Substitutions in a nanobody designed against a glyoxalase-like domain

The target is the Glyoxalase/Bleomycin resistance-like N-terminal domain-containing protein: MKDAITWFDIPTEDFDRAVKFYSDILGQPIRVDTFMGQKLGFFPMDGMEGVGGDLVPPGMGNKPCANGTRVYLSCQGIIDEVIGRVEKSGGKIIAPKFKIGEMGWIAMIMDTEGNTVGLNSFK

The starting nanobody, numbered sequentially along its chain, is: QVQLVESGGGLVQAGGSLRLSCAASERTFSDYNMGWFRQAPGKEREFVAAISRSGKKTDYADSVKGRFTISRDNNKNTISLQMNSLKPEDTAVYYCAAFLGGGYRDGGPPFAHWGQGTQVTVSS

Predicted starting complex, target first:
């Protein structure tokens, strides 16, 4: 297999709140679009290729959880800016920035929905 | 929602050229990466070409490199596919697609808006 995953979903309790939170911390808009009658909030990507993901509204069977699978969002070159916006945007810092070998820097946050989410920058 | 309408298909002899166009209905056209995909009878839909939302990056299937050129005009909400040196194996329905991200080379991105397609037939 080329990649370990092809797509990720982050569940929400308040979809609009989550869209605002992630847009604010990333400094780029989460783009909302509708597919098969379902509103989804798409994480920004610089390129056309690679693994993408979305915020999903309530009612999809998946619920926010602090103890579930943790997605690490790419914050290449901007991880400090993202971290610095988390608390004023309504989230929490769970683990501050930490260097992890050749993988670079990680941090862990809680979003406005109660999910624990990783952040990563290789440099 | 984004609605996509392809045009420019038709019958052409091998070695000839066609230019496909895809018009989008929404002012948010510039937010999307765009692509062309094709499906021959009895085959899976396959990737042909893609262009980033800014127009600065392009990608092509190996089978069309050097013969096909994708371009976009964000002011007119259109993309085009210039197809030169056409071969009978290029015969297919050609689909325009708009997407925000995800892998596209295996028949298309996970979430995309699709046009209804335009037929291209290349006779020998």
């Amino acid at each position: 297999m080329k990649d370990a995953i092809t797509w990720f979903d982050i569940p929400t309790e308040d979809f609009d709140r989550a869209v605002k939170f992630y847009s604010d911390i990333l400094g780029q808009p989460i783009r909302v679009d509708t597919f098969m009658g379902q509103k989804l909030g798409f994480f920004p990507m610089d390129g056309m290729e690679g693994v993408g993901g979305d915020l999903v509204p309530p009612g999809m069977g998946n619920k926010p959880c602090a103890n579930g699978t943790r997605v690490y969002l790419s914050c290449q070159g901007i991880i400090d800016e993202v971290i610095g916006r988390v608390e004023k945007s309504g989230g929490k810092i769970i683990a501050p920035k930490f260097k992890i070998g050749e993988m670079g820097w990680i941090a862990m946050i809680m979003d406005t929905e109660g999910n624990t989410v990783g952040l990563n920058s290789f440099k | 929602q984004v609605q996509l309408v392809e045009s420019g298909g038709g019958l052409v002899q091998a070695g000839g050229s066609l230019r496909l166009s895809c018009a989008a209905s929404e002012r948010t056209f510039s937010d999307y990466n765009m692509g062309w995909f094709r499906q021959a009878p009895g085959k899976e839909r396959e990737f042909v070409a893609a262009i980033s939302r800014s127009g600065k990056k392009t990608d092509y299937a190996d089978s069309v490199k050097g013969r096909f050129t994708i371009s976009r005009d964000n002011n007119k909400n259109t993309i085009s596919l210039q197809m030169n040196s056409l071969k009978p194996e290029d015969t297919a329905v050609y689909y325009c697609a708009a997407f925000l991200g995800g892998g596209y080379r295996d028949g298309g991105p996970p979430f995309a808006h699709w046009g209804q397609g335009t037929q291209v037939t290349v006779s020998s």

Every structure and every effect on binding described here comes from a computational prediction, not from measurement.

Trial 1 makes R53N in CDR2 of the starting design, our reference. R53 sits near the target's R31, one positive charge beside another. Predicted affinity is essentially unchanged. The asparagine finds no lasting partner, and the binder's L100 and Y104 stop packing against target R31 and E49, respectively. Either the repulsion costs little or its relief is offset by those losses, and R53 stays.

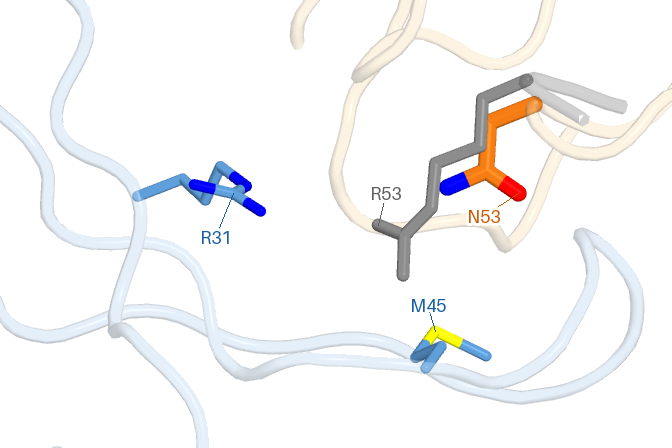
R53N near target R31 and M45, with the old side chain in gray, the new one in orange and target residues in blue. Dashes in these pictures mark polar contacts in a single prediction; a bond that most other predictions lack is treated as absent in the text.

Trial 2 tries K57S, also in CDR2, where the lysine only grazes the target's M48. The variant scores level with the reference and is not kept. Serine grazes M48 too, so the long, charged side chain seems to add little in this design.

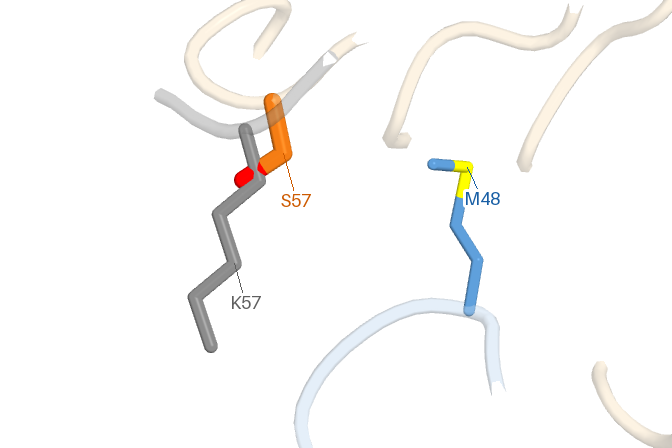
K57S beside target M48.

Trial 3 combines Y32L in CDR1 with D59G in CDR2. Y32 hydrogen bonds to the target's D33, and D59 lies close to the target's E49. Predicted binding is far weaker, and the pair is dropped. The nanobody no longer has a reliable placement, so there are no new contacts to read. Leucine cannot make the tyrosine's hydrogen bond and glycine may loosen the backbone, but we cannot tell which matters.

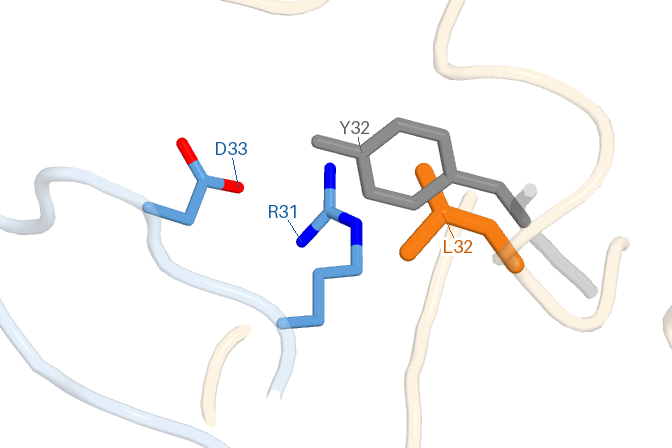
Y32L with target R31 and D33.

Trial 4 makes F111I in CDR3. The phenylalanine packs against the target's W7, F35, L40 and F42, a largely aromatic patch. The substitution is predicted to destabilize the complex severely, and F111 stays. Again the model cannot place the binder with confidence. Isoleucine is hydrophobic too, but it is shorter and branches near the backbone, so this patch probably needs the reach and flat face of a ring.

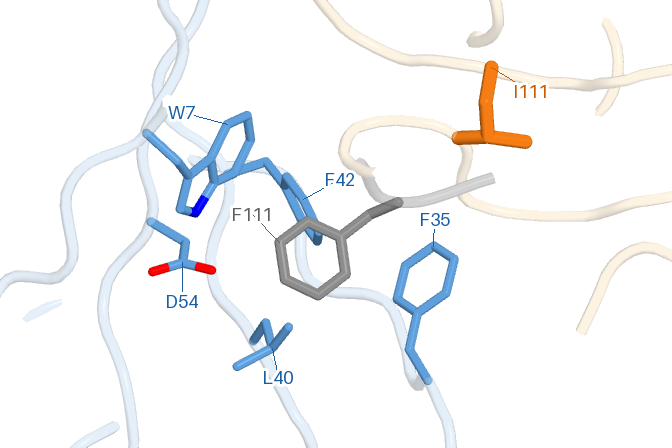
F111I, laid onto the earlier design's pose, with target W7, F35, L40, F42 and D54.

Trial 5 changes the binder's D59 on its own, with D59N. The aspartate holds its negative charge near that of target E49. Predicted affinity is higher, and this variant becomes the reference. N59 only brushes target M48 and E49, while the binder's R53 now packs against target R31 and K57 hydrogen bonds to the backbone of target D46. Asparagine is almost the same shape as aspartate, so the gain most likely comes from removing the repulsion.

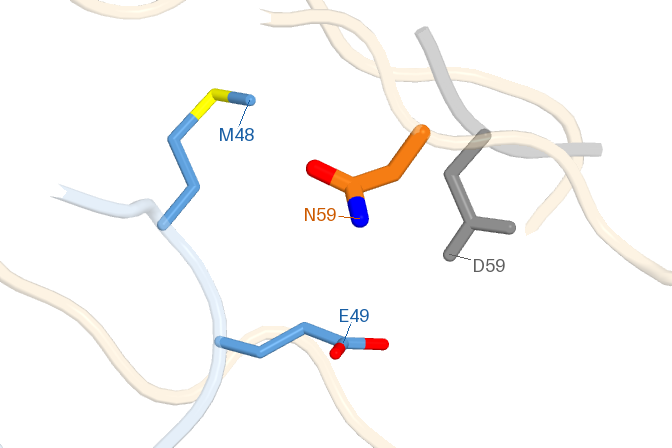
D59N with target M48 and E49.

Trial 6 puts G103W into CDR3, where the glycine makes a main-chain hydrogen bond with the target's G50. This is computed to be unfavorable and is set aside. The tryptophan keeps that bond, adds another to the backbone of target M48, and packs against M48 and E49. However, the binder's Y104 leaves M48 and picks up target T6, and its R105 meets target K2. The large ring seems to rearrange the loop at a cost the added contacts do not repay.

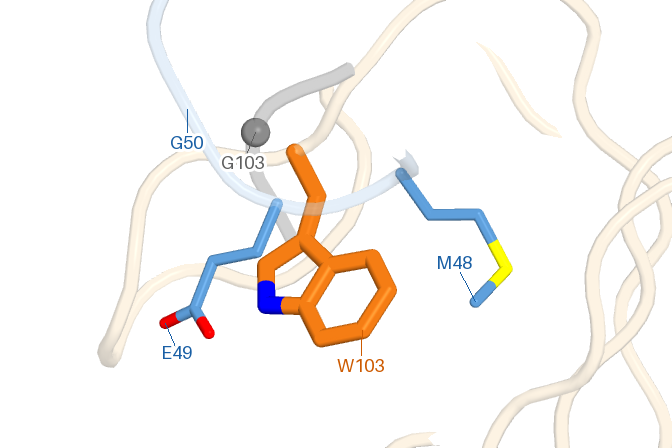
G103W with target M48, E49 and G50.

Trial 7 returns to CDR2 with N59M, replacing an asparagine in light contact with target M48 and E49. Predicted binding is about the same, so N59 remains. Methionine just brushes E49. That an amide and a hydrophobic side chain do equally well suggests that the important thing here is to avoid a negative charge.

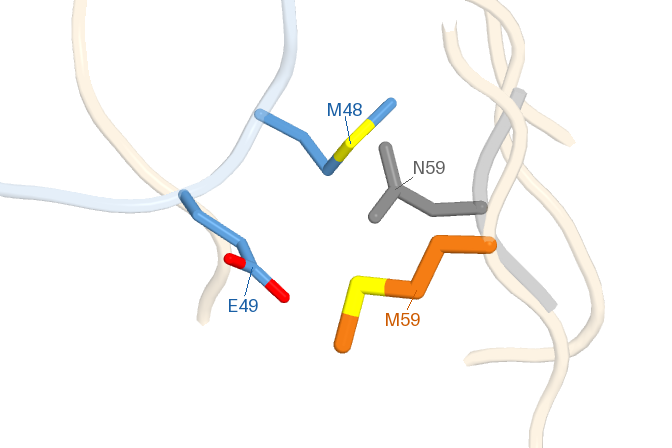
N59M with target M48 and E49.

Trial 8 pairs N33T in CDR1 with Y104F in CDR3. Both original residues pack against target M48, and Y104 also lies against E49. The pair scores below the reference and is not carried forward. The new residues keep those contacts, but the binder's F99 comes off M48, R53 comes off target R31, and K57 trades its hydrogen bond to the target D46 backbone for a salt bridge with that residue. These shifts may explain the loss, though neither substitution can be singled out.

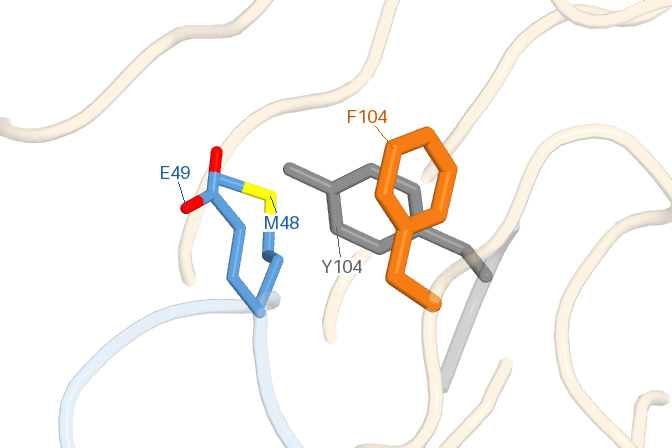
Y104F with target M48 and E49.

Trial 9 replaces neighboring CDR3 glycines with G102Y and G103I. G102 lies lightly against the target's W7, M45, M48, G50 and G52, and G103 has its main-chain bond to G50. Predicted affinity is much lower, and both glycines stay. Y102 packs against target T6 and W7 and hydrogen bonds to the T6 backbone. I103 packs against M48 and bonds to its backbone instead of that of G50, while the binder's Y104 loses M48. As in trial 6, added bulk seems to displace a loop that runs close to the target.

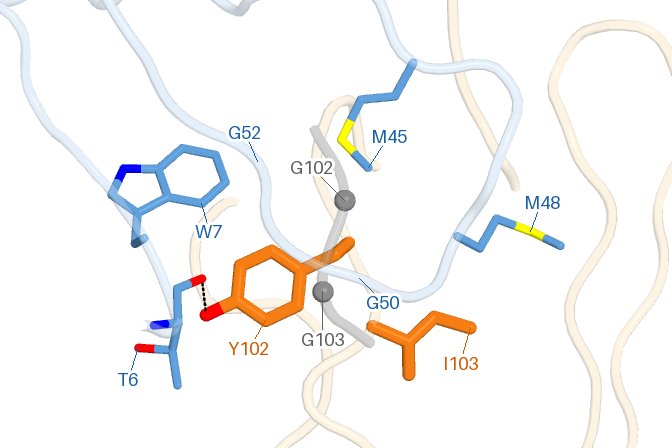
G102Y and G103I with target T6, W7, M45, M48, G50 and G52.

Trial 10 makes T58Y in CDR2, at a threonine on the fringe of target M48. The substitution is computed to be neutral and is not kept. The tyrosine makes no persistent contact with the target, so this position probably has little to offer the interface.

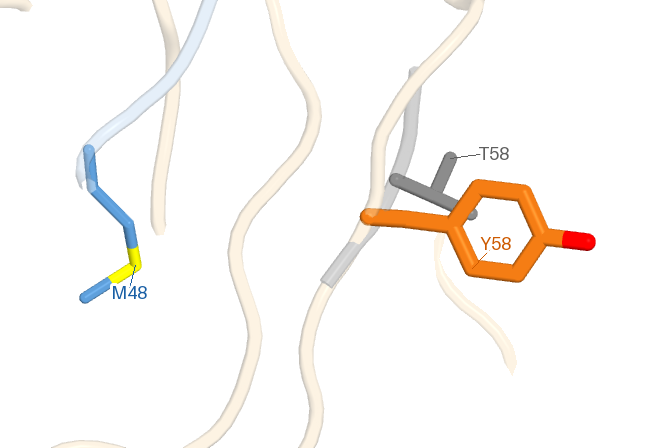
T58Y near target M48.

Trial 11 combines N59D in CDR2 with G108R in CDR3. N59 brushes target M48 and E49, and G108 has no regular contact. Predicted binding is weaker, so the reference stands. R108 finds no partner, and D59 again puts its charge near E49. The binder's G102 gains a main-chain bond to M48, but the R53 and K57 contacts from trial 5 disappear, as does the packing of L100 on target R31. Renewed repulsion would fit trial 5, although the arginine may contribute.

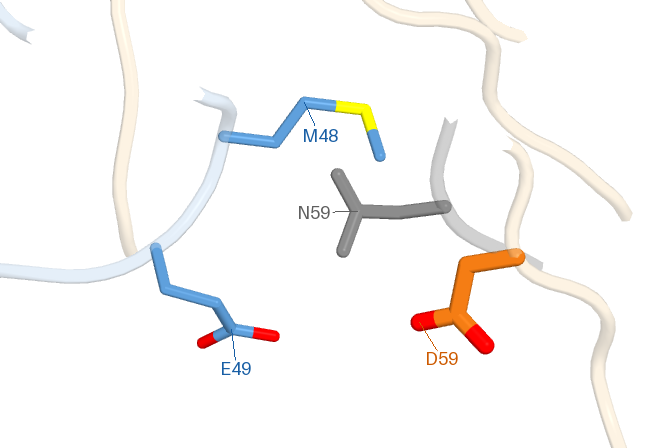
N59D with target M48 and E49.

Trial 12 tries N33F in CDR1, where the asparagine packs against target M48. Predicted affinity hardly moves, and N33 is retained. The ring covers both G47 and M48 of the target, but the binder's F99 loses M48 and K57 loses its bond to the target D46 backbone. It looks like an even exchange of contacts.

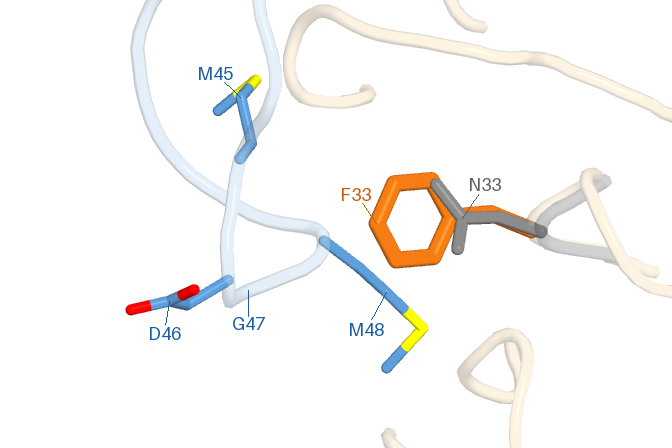
N33F with target M45, D46, G47 and M48.

Trial 13 makes G102D, at the CDR3 glycine that skims target W7, M45, M48, G50 and G52. The change is predicted to destabilize the complex and is discarded. The aspartate packs against M45 without gaining a hydrogen bond or salt bridge. A carboxylate is probably costly in such close, nonpolar surroundings, and with trial 9 in mind there may be little room for a side chain at all.

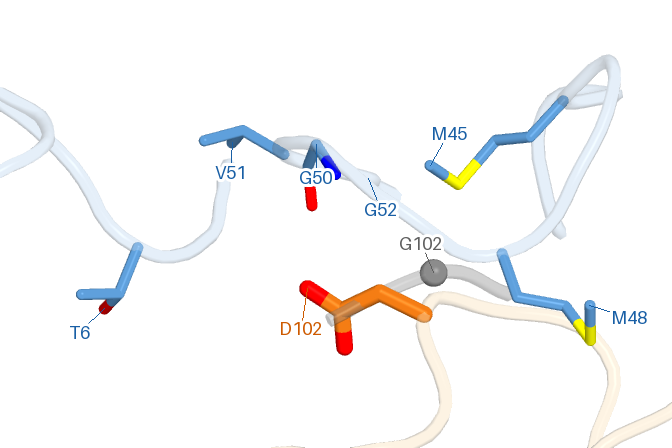
G102D with target T6, M45, M48, G50, V51 and G52.

Trial 14 makes Y104N and P110L, both in CDR3. Y104 packs against target M48 and E49, and P110 against target W7. The variant scores above the reference and replaces it, carrying N59 along. N104 still packs against M48 and now hydrogen bonds to its backbone, while L110 takes over the contact with W7. The binder's N33 gains a bond to the backbone of target M45, and R53 stops packing on target R31. A small amide may suit the exposed main chain of this target loop, and leucine may suit the tryptophan, but the credit belongs to the pair.

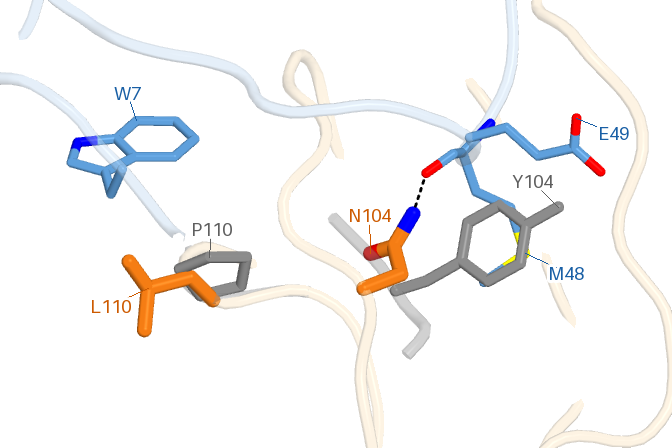
Y104N and P110L with target W7, M48 and E49.

Trial 15 makes L100Y in CDR3. In the current reference, the leucine packs against R31, D33 and F42 on the target's strands. Predicted binding is stronger, and Y100 joins the reference. The tyrosine keeps those contacts, reaches target F35 and hydrogen bonds to D33, while the binder's G102 gains a main-chain bond to target M48. Tyrosine seems well matched to this mixed surface, offering a ring to the phenylalanines and a hydroxyl to the aspartate.

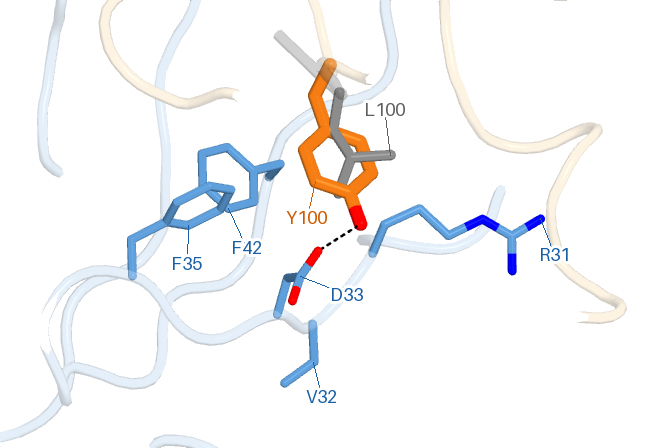
L100Y with target R31, V32, D33, F35 and F42.

Trial 16 changes the next residue with G101E. This glycine lies lightly against target W7, M45, G47, M48 and G52. The substitution is computed to be unfavorable, so G101 stays. The glutamate packs against W7 and the binder's R53 gains a bond to the target M45 backbone, but the main-chain bond from G102 to M48 is lost. Much as at position 102, an acidic side chain probably crowds the loop and finds nothing to balance its charge.

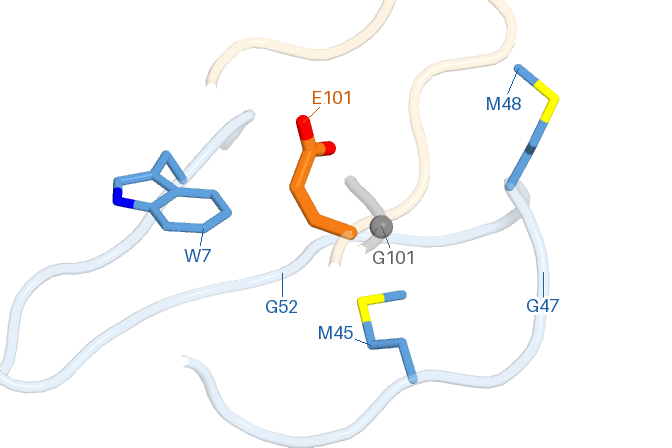
G101E with target W7, M45, G47, M48 and G52.

Trial 17 tries F99W in CDR3, where the phenylalanine packs against target M48. It scores on a par with the reference and is not adopted. The tryptophan only grazes target G47 and M48. The binder's N59 now packs against M48, while G102 loses its main-chain bond there, so the larger ring appears simply to redistribute contacts.

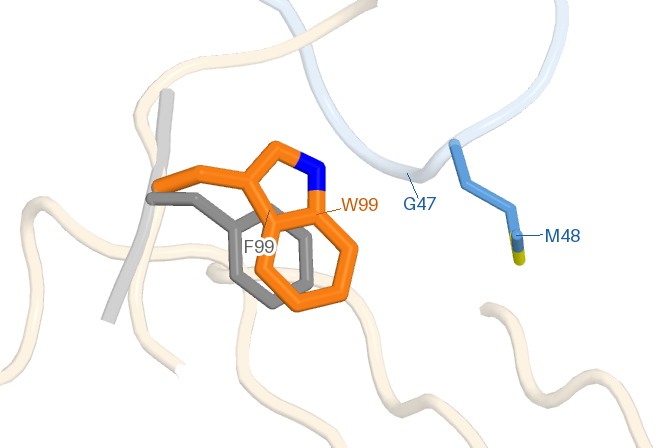
F99W with target G47 and M48.

Trial 18 makes S54K in CDR2. In the reference, the serine hydrogen bonds to target D46 through both its side chain and its backbone. Predicted affinity is lower, and S54 is kept. Despite its complementary charge, the lysine forms no stable contact, and the binder's S52 also loses its bond to D46. This aspartate seems better served by short, well-placed donors than by a long, flexible cation.

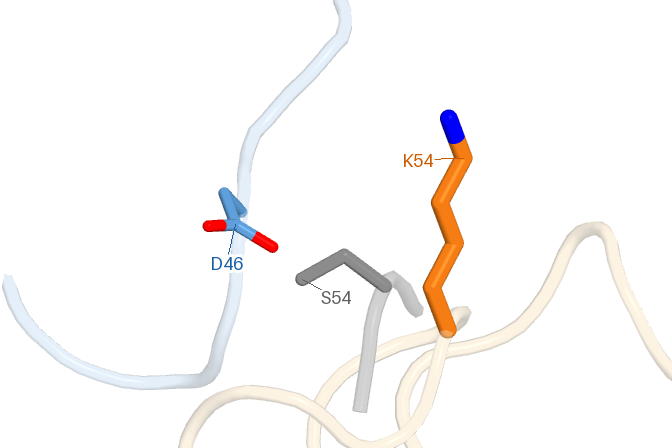
S54K with target D46.

The best design overall is the one from trial 15, with D59N, L100Y, Y104N and P110L. It has a confidently modelled interface and far stronger predicted binding than the starting nanobody. Its sequence is: QVQLVESGGGLVQAGGSLRLSCAASERTFSDYNMGWFRQAPGKEREFVAAISRSGKKTNYADSVKGRFTISRDNNKNTISLQMNSLKPEDTAVYYCAAFYGGGNRDGGPLFAHWGQGTQVTVSS

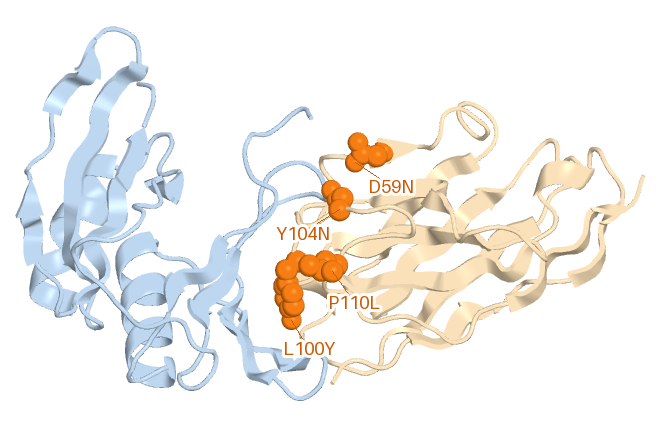
The whole final complex, with the target in pale blue, the binder in pale orange and the side chains that differ from the start as orange spheres.

Taken together, the predictions favor a binder that holds both the target's strands and its loop from M45 to G50. On the strands they favor aromatic side chains: F111 against the target patch of W7, F35, L40 and F42, and Y100 bridging that patch and target D33. The binder's Y32 and H113 also hydrogen bond to D33, and its D31 forms a salt bridge with target R31, although none of these was changed alone.

Along the target loop, the predictions favor small polar residues and close main-chain contact. The binder's S52 and S54 hold target D46, its N33, K57, G102 and N104 bond to the loop's backbone, and its F47, A50 and F99 pack around target M48. N104 is supported only together with L110. Position 59 does best uncharged, with asparagine or methionine, and the glycines at 101 to 103 are favored over every replacement tried. The things to avoid are a negative charge near target E49, bulky or acidic side chains in that glycine stretch, lysine at 54 and loss of the ring at 111. Larger rings at binder positions 33, 58 and 99 bring no predicted gain.